User: The target is an anti-sigma factor antagonist from Actinomycetes, possibly a single domain of it.

Target sequence: MIFRVLSGTSPARPGEVPVVQVTGELDFHNAARLREALVAIHVDSGKGLVLDLSELTYCDSTGITVLIGVHQRAEAAGGRLVLAAMNTELSRTFAMIGLDQIFSTEPSVEGAVERLESAG

Starting nanobody, numbered sequentially: QVQLQESGGGLVQPGGSLRLSCTASESIDDLIFNGWYRQISGKERELVARIFNEGSYTDYSDSVKGRFTITRDNTKNTVYLQMNSLKRGDTAVYYCNALFFKGGRFKRIWGQGTQVTVSS

The two are predicted to dock like this:
């Protein structure tokens, strides 16, 4: 499966919640690409961020490290990271290792965007 | 195989302090977090505190925030839990824990537990 990171808005309007889709496997080989994409999105602007995980099939310790770093940056800027549309297997893994207590999750990208827009 | 050894438990009066230590037999590759959990008699094991490898991000249960502090010394492969202002409700067996990734899977290892008793 080919790893891809895609922005959900182009061009982004001021005040819109950024959405980034991550496709394939998030691991050591491609963690840097996600980090770079997220810098370009200005995740630390206080608007929050939605990660669309609907096509994410695998996440190892390096992938989790990236997600924790993004979460930390979003909180420091007064925003929130929302993980959207994780498949059942990945959701189960996150719950088993206790990450569901840290990350905000939504079953759909649309719901995640609405959650962040309503919170401000 | 990595083994975790707790120490520092004991009997203490309400308002007292204890420091728990947890030493790993060797450094743990691809560590995600170290954690302290506790089991109050008749209840399920619950998270007390954890410290992530990334950015030393820490997470505490609400019941211990402001009273307990988790730290890690990577040169000694040791995680500490400083427990201040202890209450009778903190009486439990405390277990240290490590979550890491190995062989394509998330793995969790536990120490044997150390008893903390808060009693006048």
């Amino acid at each position: 499966m080919i790893f891809r990171v895609l922005s959900g808005t182009s061009p982004a309007r001021p005040g819109e919640v950024p959405v980034v889709q991550v496709t394939g496997e998030l691991d050591f080989h491609n963690a840097a690409r996600l980090r770079e994409a997220l810098v370009a999105i200005h995740v630390d602007s206080g608007k929050g961020l939605v990660l669309d995980l609907s096509e994410l099939t695998y996440c190892d310790s390096t992938g989790i490290t990236v997600l924790i770093g993004v979460h930390q940056r979003a909180e420091a800027a007064g925003g929130r990271l929302v993980l959207a549309a994780m498949n059942t297997e990945l959701s189960r893994t996150f719950a088993m290792i206790g990450l569901d207590q840290i990350f905000s999750t939504e079953p759909s990208v649309e719901g995640a965007v609405e959650r962040l827009e309503s919170a401000g | 195989q990595v083994q975790l050894q707790e120490s520092g438990g004991g009997l203490v009066q309400p308002g007292g302090s204890l420091r728990l230590s947890c030493t790993a037999s060797e450094s743990i590759d691809d560590l995600i977090f170290n954690g302290w959990y506790r089991q109050i008699s008749g209840k399920e094991r619950e998270l007390v505190a954890r410290i992530f490898n990334e950015g030393s991000y820490t997470d505490y249960s609400d019941s211990v925030k402001g009273r307990f502090t988790i730290t890690r010394d990577n040169t000694k492969n040791t995680v500490y839990l400083q427990m201040n202002s202890l209450k009778r409700g903190d009486t439990a067996v405390y277990y240290c824990n490590a979550l890491f990734f190995k062989g394509g899977r998330f793995k969790r290892i536990w120490g044997q537990g150390t008893q903390v008793t808060v009693s006048s």

Expert: Every structure and outcome here comes from computation, and none reflects a measured affinity.

User: What happens in the first trial, D59S/G104N?

Expert: The pair is predicted to be damaging, so the starting design remains the parent. The binder's Asp59 (CDR2) and Gly104 (CDR3) only graze the target's Ile102 and Tyr58, respectively, yet the variant has no reliable binding pose. Such faint contacts don't explain the result.

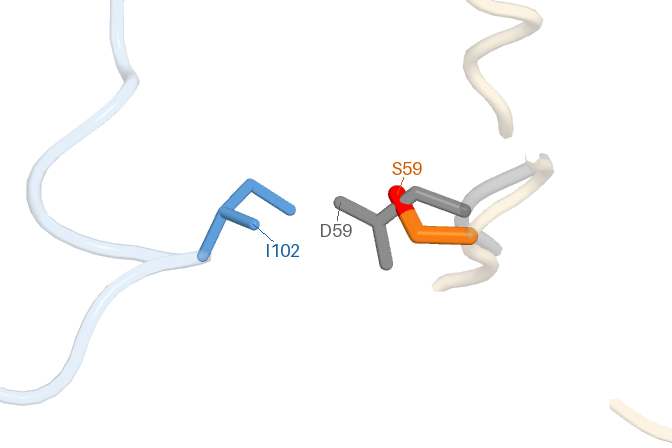
D59S near target Ile102, with the old side chain gray, the new one orange and target residues blue. Only one of the repeated predictions is pictured each time, with dashes for its possible hydrogen bonds; the text goes by what most predictions agree on, which may be fewer bonds.

User: What about F52E/F101V?

Expert: The modelled interaction gets weaker. The binder's Phe52 (CDR2) rests on the target's Ile68, Leu99 and Ile102, whereas glutamate only brushes Thr65. In CDR3, valine keeps Phe101's contact with target Ser61 but loses Asp60. Binder Phe33 now meets target Ile68 and Ile102, while binder Tyr57 loses its hydrogen bond to target His71. A charged side chain probably suits the greasy patch poorly, though either swap could contribute.

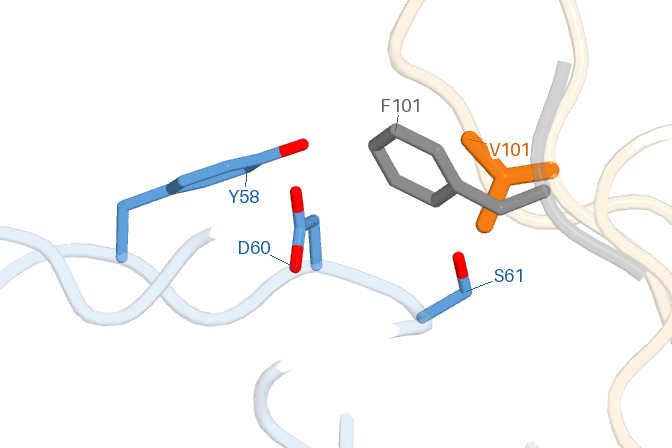
F101V with target Tyr58, Asp60 and Ser61.

User: And I32D/F52I?

Expert: This is predicted to be severely damaging, leaving no dependable pose. The binder's Ile32 (CDR1) lies against the target's Ser61 and Ile64, where aspartate would put a charge beside a hydrocarbon side chain. Isoleucine at 52 stays hydrophobic but may lack the ring's reach.

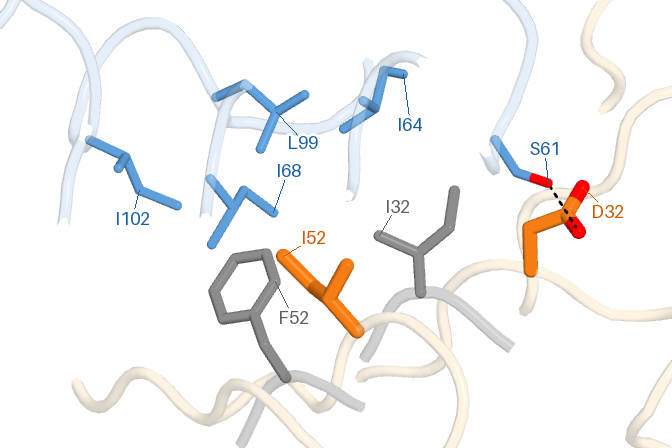
F52I and I32D with target Ser61, Ile64, Ile68, Leu99 and Ile102.

User: How does R50N/R108Y fare?

Expert: The modelled interaction gets much weaker, and the placement becomes uncertain. Both binder arginines hydrogen-bond to the target's backbone: Arg50 (CDR2) at Gly98, and Arg108 (CDR3) at Met96 and Ile97. Asparagine is shorter and tyrosine stiffer, so they may be unable to reproduce those bonds.

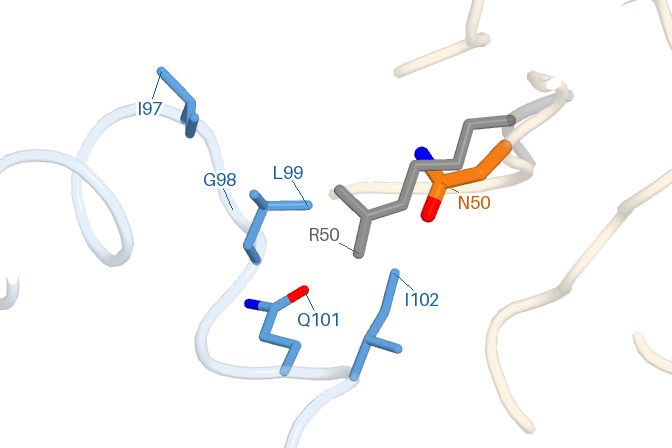
R50N overlaid on the parent's pose, with target Ile97, Gly98, Leu99, Gln101 and Ile102.

User: What does E54I/F101R do?

Expert: It is predicted to be highly damaging, with no trustworthy pose. In the parent, binder Glu54 (CDR2) leans on target Thr65 and Ile68, and binder Phe101 covers target Asp60 and Ser61. Arginine might seem a natural partner for Asp60, but a flat ring may matter more there than a complementary charge.

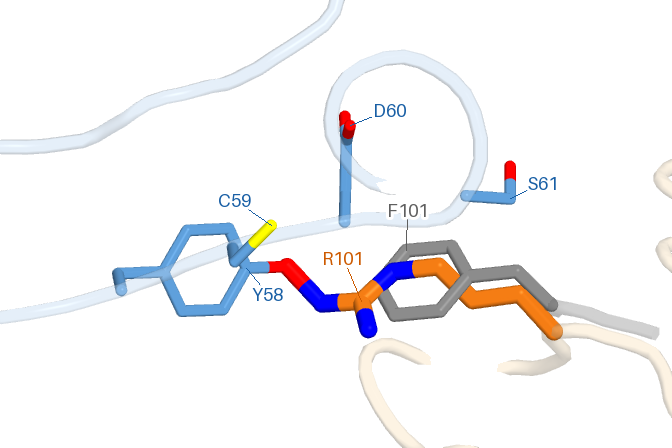
F101R with target Tyr58, Cys59, Asp60 and Ser61.

User: What comes of D30L/I32H?

Expert: The modelled interaction weakens sharply, and no clear pose emerges. Binder Asp30 (CDR1) hardly reaches target Ser61, while binder Ile32 sits against both Ser61 and Ile64. Histidine's polarity is a plausible cause, although the leucine's effect can't be separated from it.

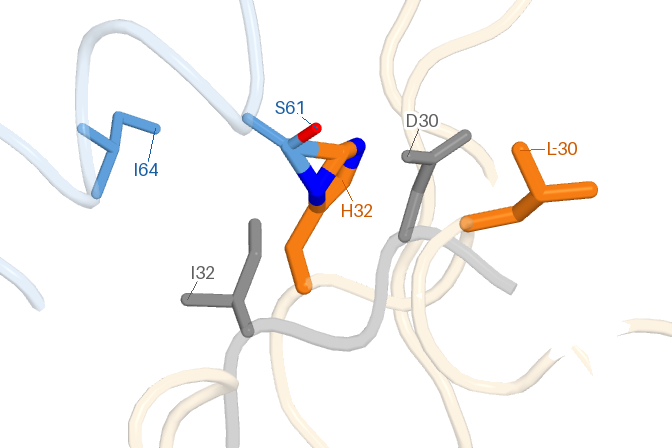
I32H and D30L with target Ser61 and Ile64.

User: How about I32F/G104R?

Expert: This pair is predicted to be advantageous, and the variant becomes the parent. Binder Phe32 keeps the contacts with target Ser61 and Ile64, offering a broader nonpolar face. Where glycine scarcely met the target, binder Arg104 lies along target Tyr58 and forms a salt bridge with Glu25. Either could drive the gain, which comes even though binder Tyr57 loses its hydrogen bond to target His71.

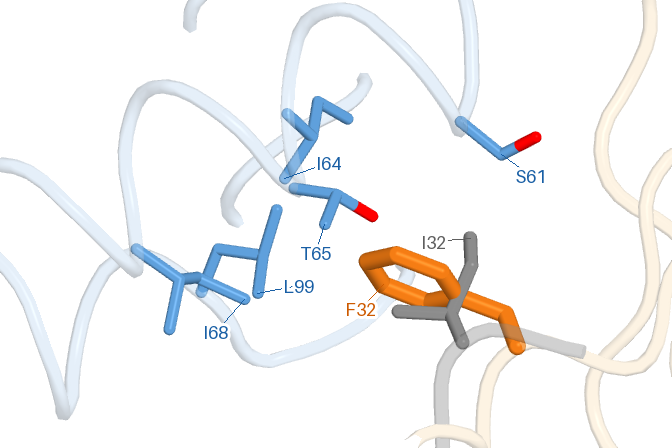
I32F with target Ser61, Ile64, Thr65, Ile68 and Leu99.

User: What is the result of F52I/Y57R?

Expert: The modelled interaction gets far weaker, with no credible pose. The binder's Tyr57 (CDR2) covers the target's Ile68, Gln72 and Ile102, sharing both isoleucines with binder Phe52. Removing both rings probably leaves that hydrophobic surface poorly covered.

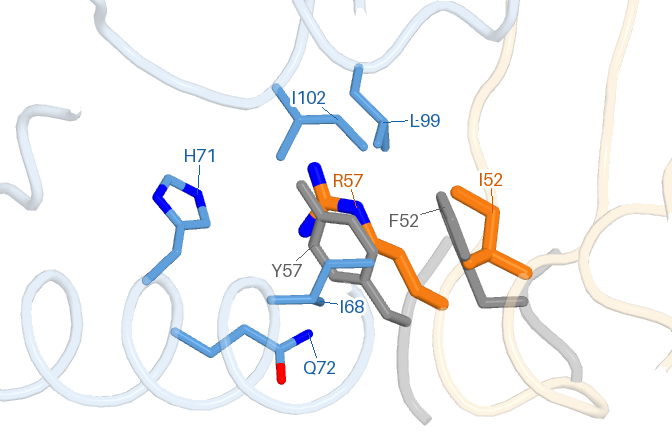
Y57R and F52I with target Ile68, His71, Gln72, Leu99 and Ile102.

User: And E54V/R108L?

Expert: These swaps are predicted to be very damaging, and the pose is unresolved. In this parent, binder Glu54 only skims target Thr65, and binder Arg108 only skims target Met96 and Ile97. Both polar side chains become greasy, but their slight contacts don't account for so large a drop.

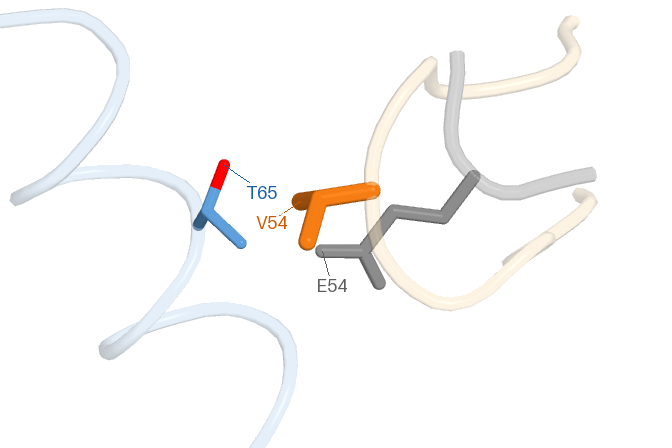
E54V beside target Thr65.

User: What happens with F32N/R104Y?

Expert: A much weaker modelled interaction results, without a settled pose. Asparagine replaces the binder's ring against target Ser61 and Ile64 with a small polar group. Tyrosine at binder position 104 could in principle still meet target Tyr58, but it cannot form a salt bridge with Glu25.

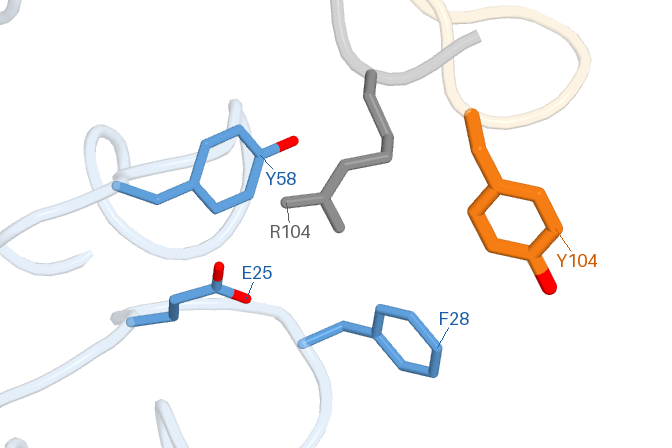
R104Y overlaid on the parent's pose, with target Glu25, Phe28 and Tyr58.

User: What if the pair is F32N/R50N?

Expert: That is also predicted to be severely damaging, with no reliable placement. The binder gives up Phe32's ring along with Arg50, which here hydrogen-bonds to the backbone of target Ile97 and Gly98. Each swap has now appeared in two much weaker variants, which casts suspicion on both without isolating either.

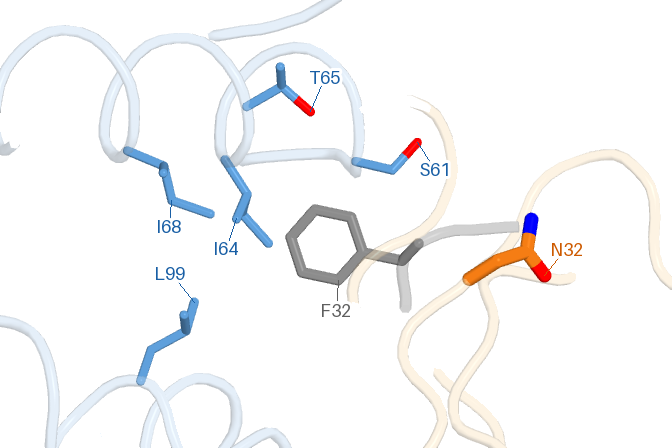
F32N with target Ser61, Ile64, Thr65, Ile68 and Leu99.

User: How does Y57Q/D59Q turn out?

Expert: The modelled interaction gets considerably weaker, and the pose is in doubt. Glutamine lacks the flat face that binder Tyr57 lays over target Ile68, Gln72 and Ile102. That seems the likelier cause, since binder Asp59 only grazes Ile102, though the earlier variant altering Asp59 was weaker too.

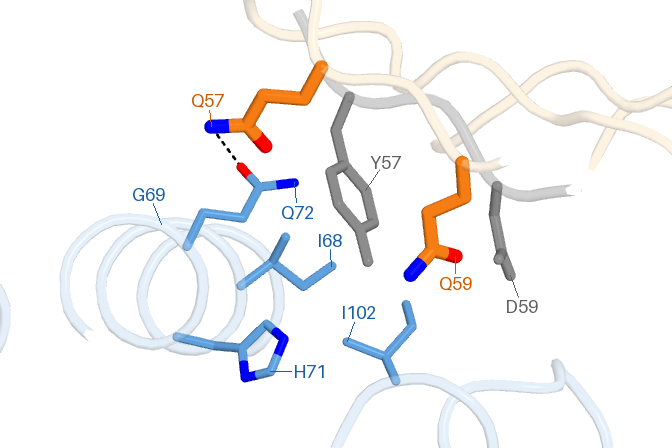
Y57Q and D59Q with target Ile68, Gly69, His71, Gln72 and Ile102.

User: What about G55A/F101W?

Expert: The combination is predicted to be advantageous and is carried forward as the parent. Binder Gly55 (CDR2) has no consistent contact, but alanine's methyl group reaches target Ile68. Binder Trp101 keeps target Asp60 and Ser61 under a larger ring. Added packing at either site could explain the gain. Binder Arg104 loses its salt bridge to target Glu25, so that bond appears dispensable.

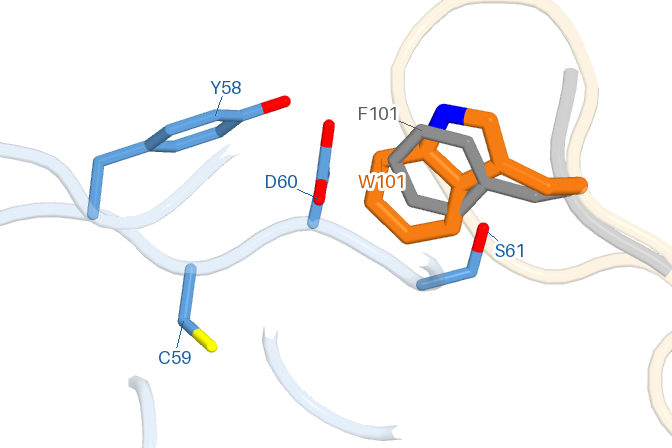
F101W with target Tyr58, Cys59, Asp60 and Ser61.

User: And F32M/Y57F?

Expert: The modelled interaction gets much weaker. Binder Met32 still meets target Ser61 and Ile64. Binder Phe57 retains target Ile68, Gln72 and Ile102 but drops the contact tyrosine makes with His71 in this parent. Binder Ala55 also leaves target Ile68, while binder Glu54 settles against target Thr65. The tyrosine hydroxyl or the ring at 32 may matter, but these modest shifts only partly explain the large loss.

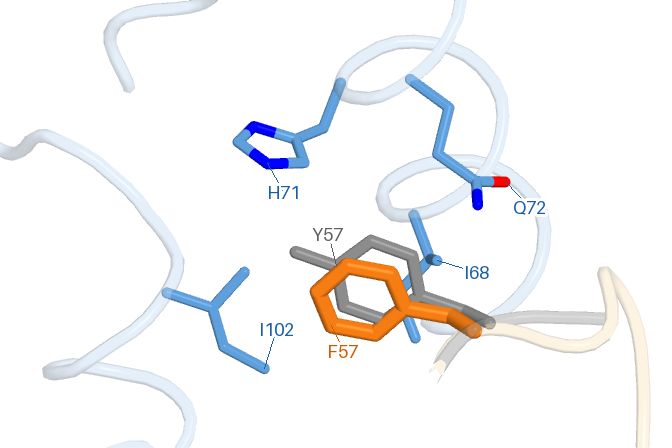
Y57F with target Ile68, His71, Gln72 and Ile102.

User: What does D59N/L99W do?

Expert: It is predicted to be highly damaging, yielding no dependable pose. The binder's Leu99 (CDR3) nestles against the target's Ile97, where tryptophan may be too bulky. Binder Asp59 hardly meets target Ile102, yet every variant replacing it is weaker, so it might have an indirect role.

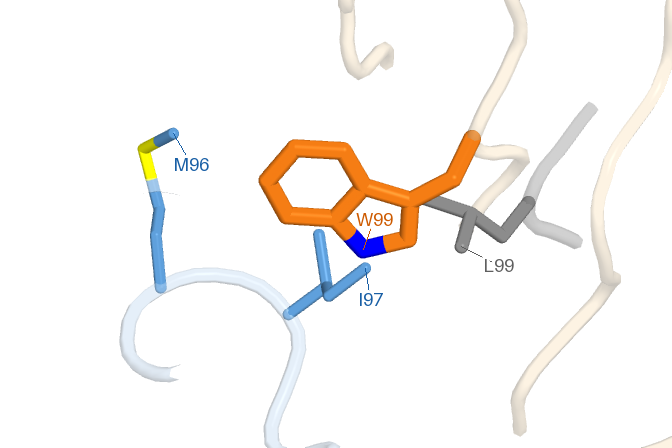
L99W with target Met96 and Ile97.

User: How does F33L/F106L fare?

Expert: The modelled interaction becomes far weaker, with no clear pose. The binder's Phe106 (CDR3) spans the target's Ser61, Ile64, Thr93 and Ile97, a stretch leucine may be too small to cover. Binder Phe33 (CDR1) only brushes target Ile97, but could help support neighboring side chains.

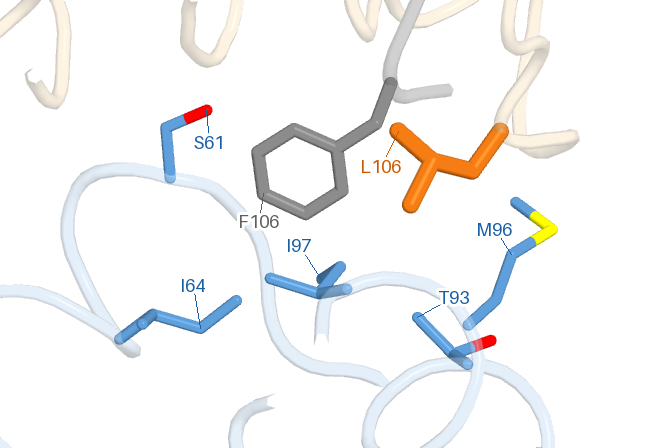
F106L with target Ser61, Ile64, Thr93, Met96 and Ile97.

User: Which design is best overall?

Expert: The one carrying I32F/G55A/F101W/G104R. Its modelled interaction is much stronger than the starting design's, although the predicted interface is only moderately certain.

Final sequence: QVQLQESGGGLVQPGGSLRLSCTASESIDDLFFNGWYRQISGKERELVARIFNEASYTDYSDSVKGRFTITRDNTKNTVYLQMNSLKRGDTAVYYCNALFWKGRRFKRIWGQGTQVTVSS

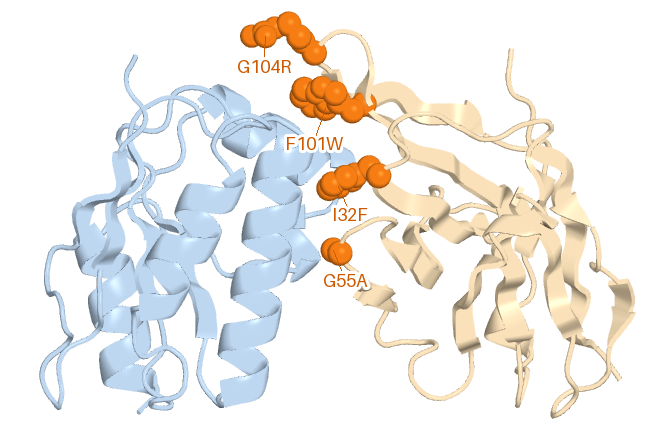
The whole final complex, with the target pale blue, the binder pale orange and side chains that differ from the start as orange spheres.

User: What does this target want from a binder?

Expert: The predictions favor aromatic rings over its largely hydrophobic helical surface. The binder's Phe52 and Tyr57 cover target Ile68 and Ile102, with Tyr57 extending to His71 and Gln72. Binder Phe32 and Phe106 cover target Ser61 and Ile64, and binder Trp101 lies over target Asp60 and Ser61. Smaller nonpolar side chains fill in, with binder Ala55 on target Ile68 and binder Leu99 on target Ile97. Long arginines complete the interface: binder Arg50 and Arg108 hydrogen-bond to the target backbone from Met96 to Gly98, and binder Arg104 rests on target Tyr58.

Because the swaps all come in pairs, individual preferences are inferences. With that caveat, the predictions argue against polar or charged replacements at binder positions 32, 52 and 57, giving up the rings at 52, 101 or 106, extra bulk at 99, and replacing Arg50 or Arg108. They also favor keeping binder Glu54 and Asp59, despite their faint contacts.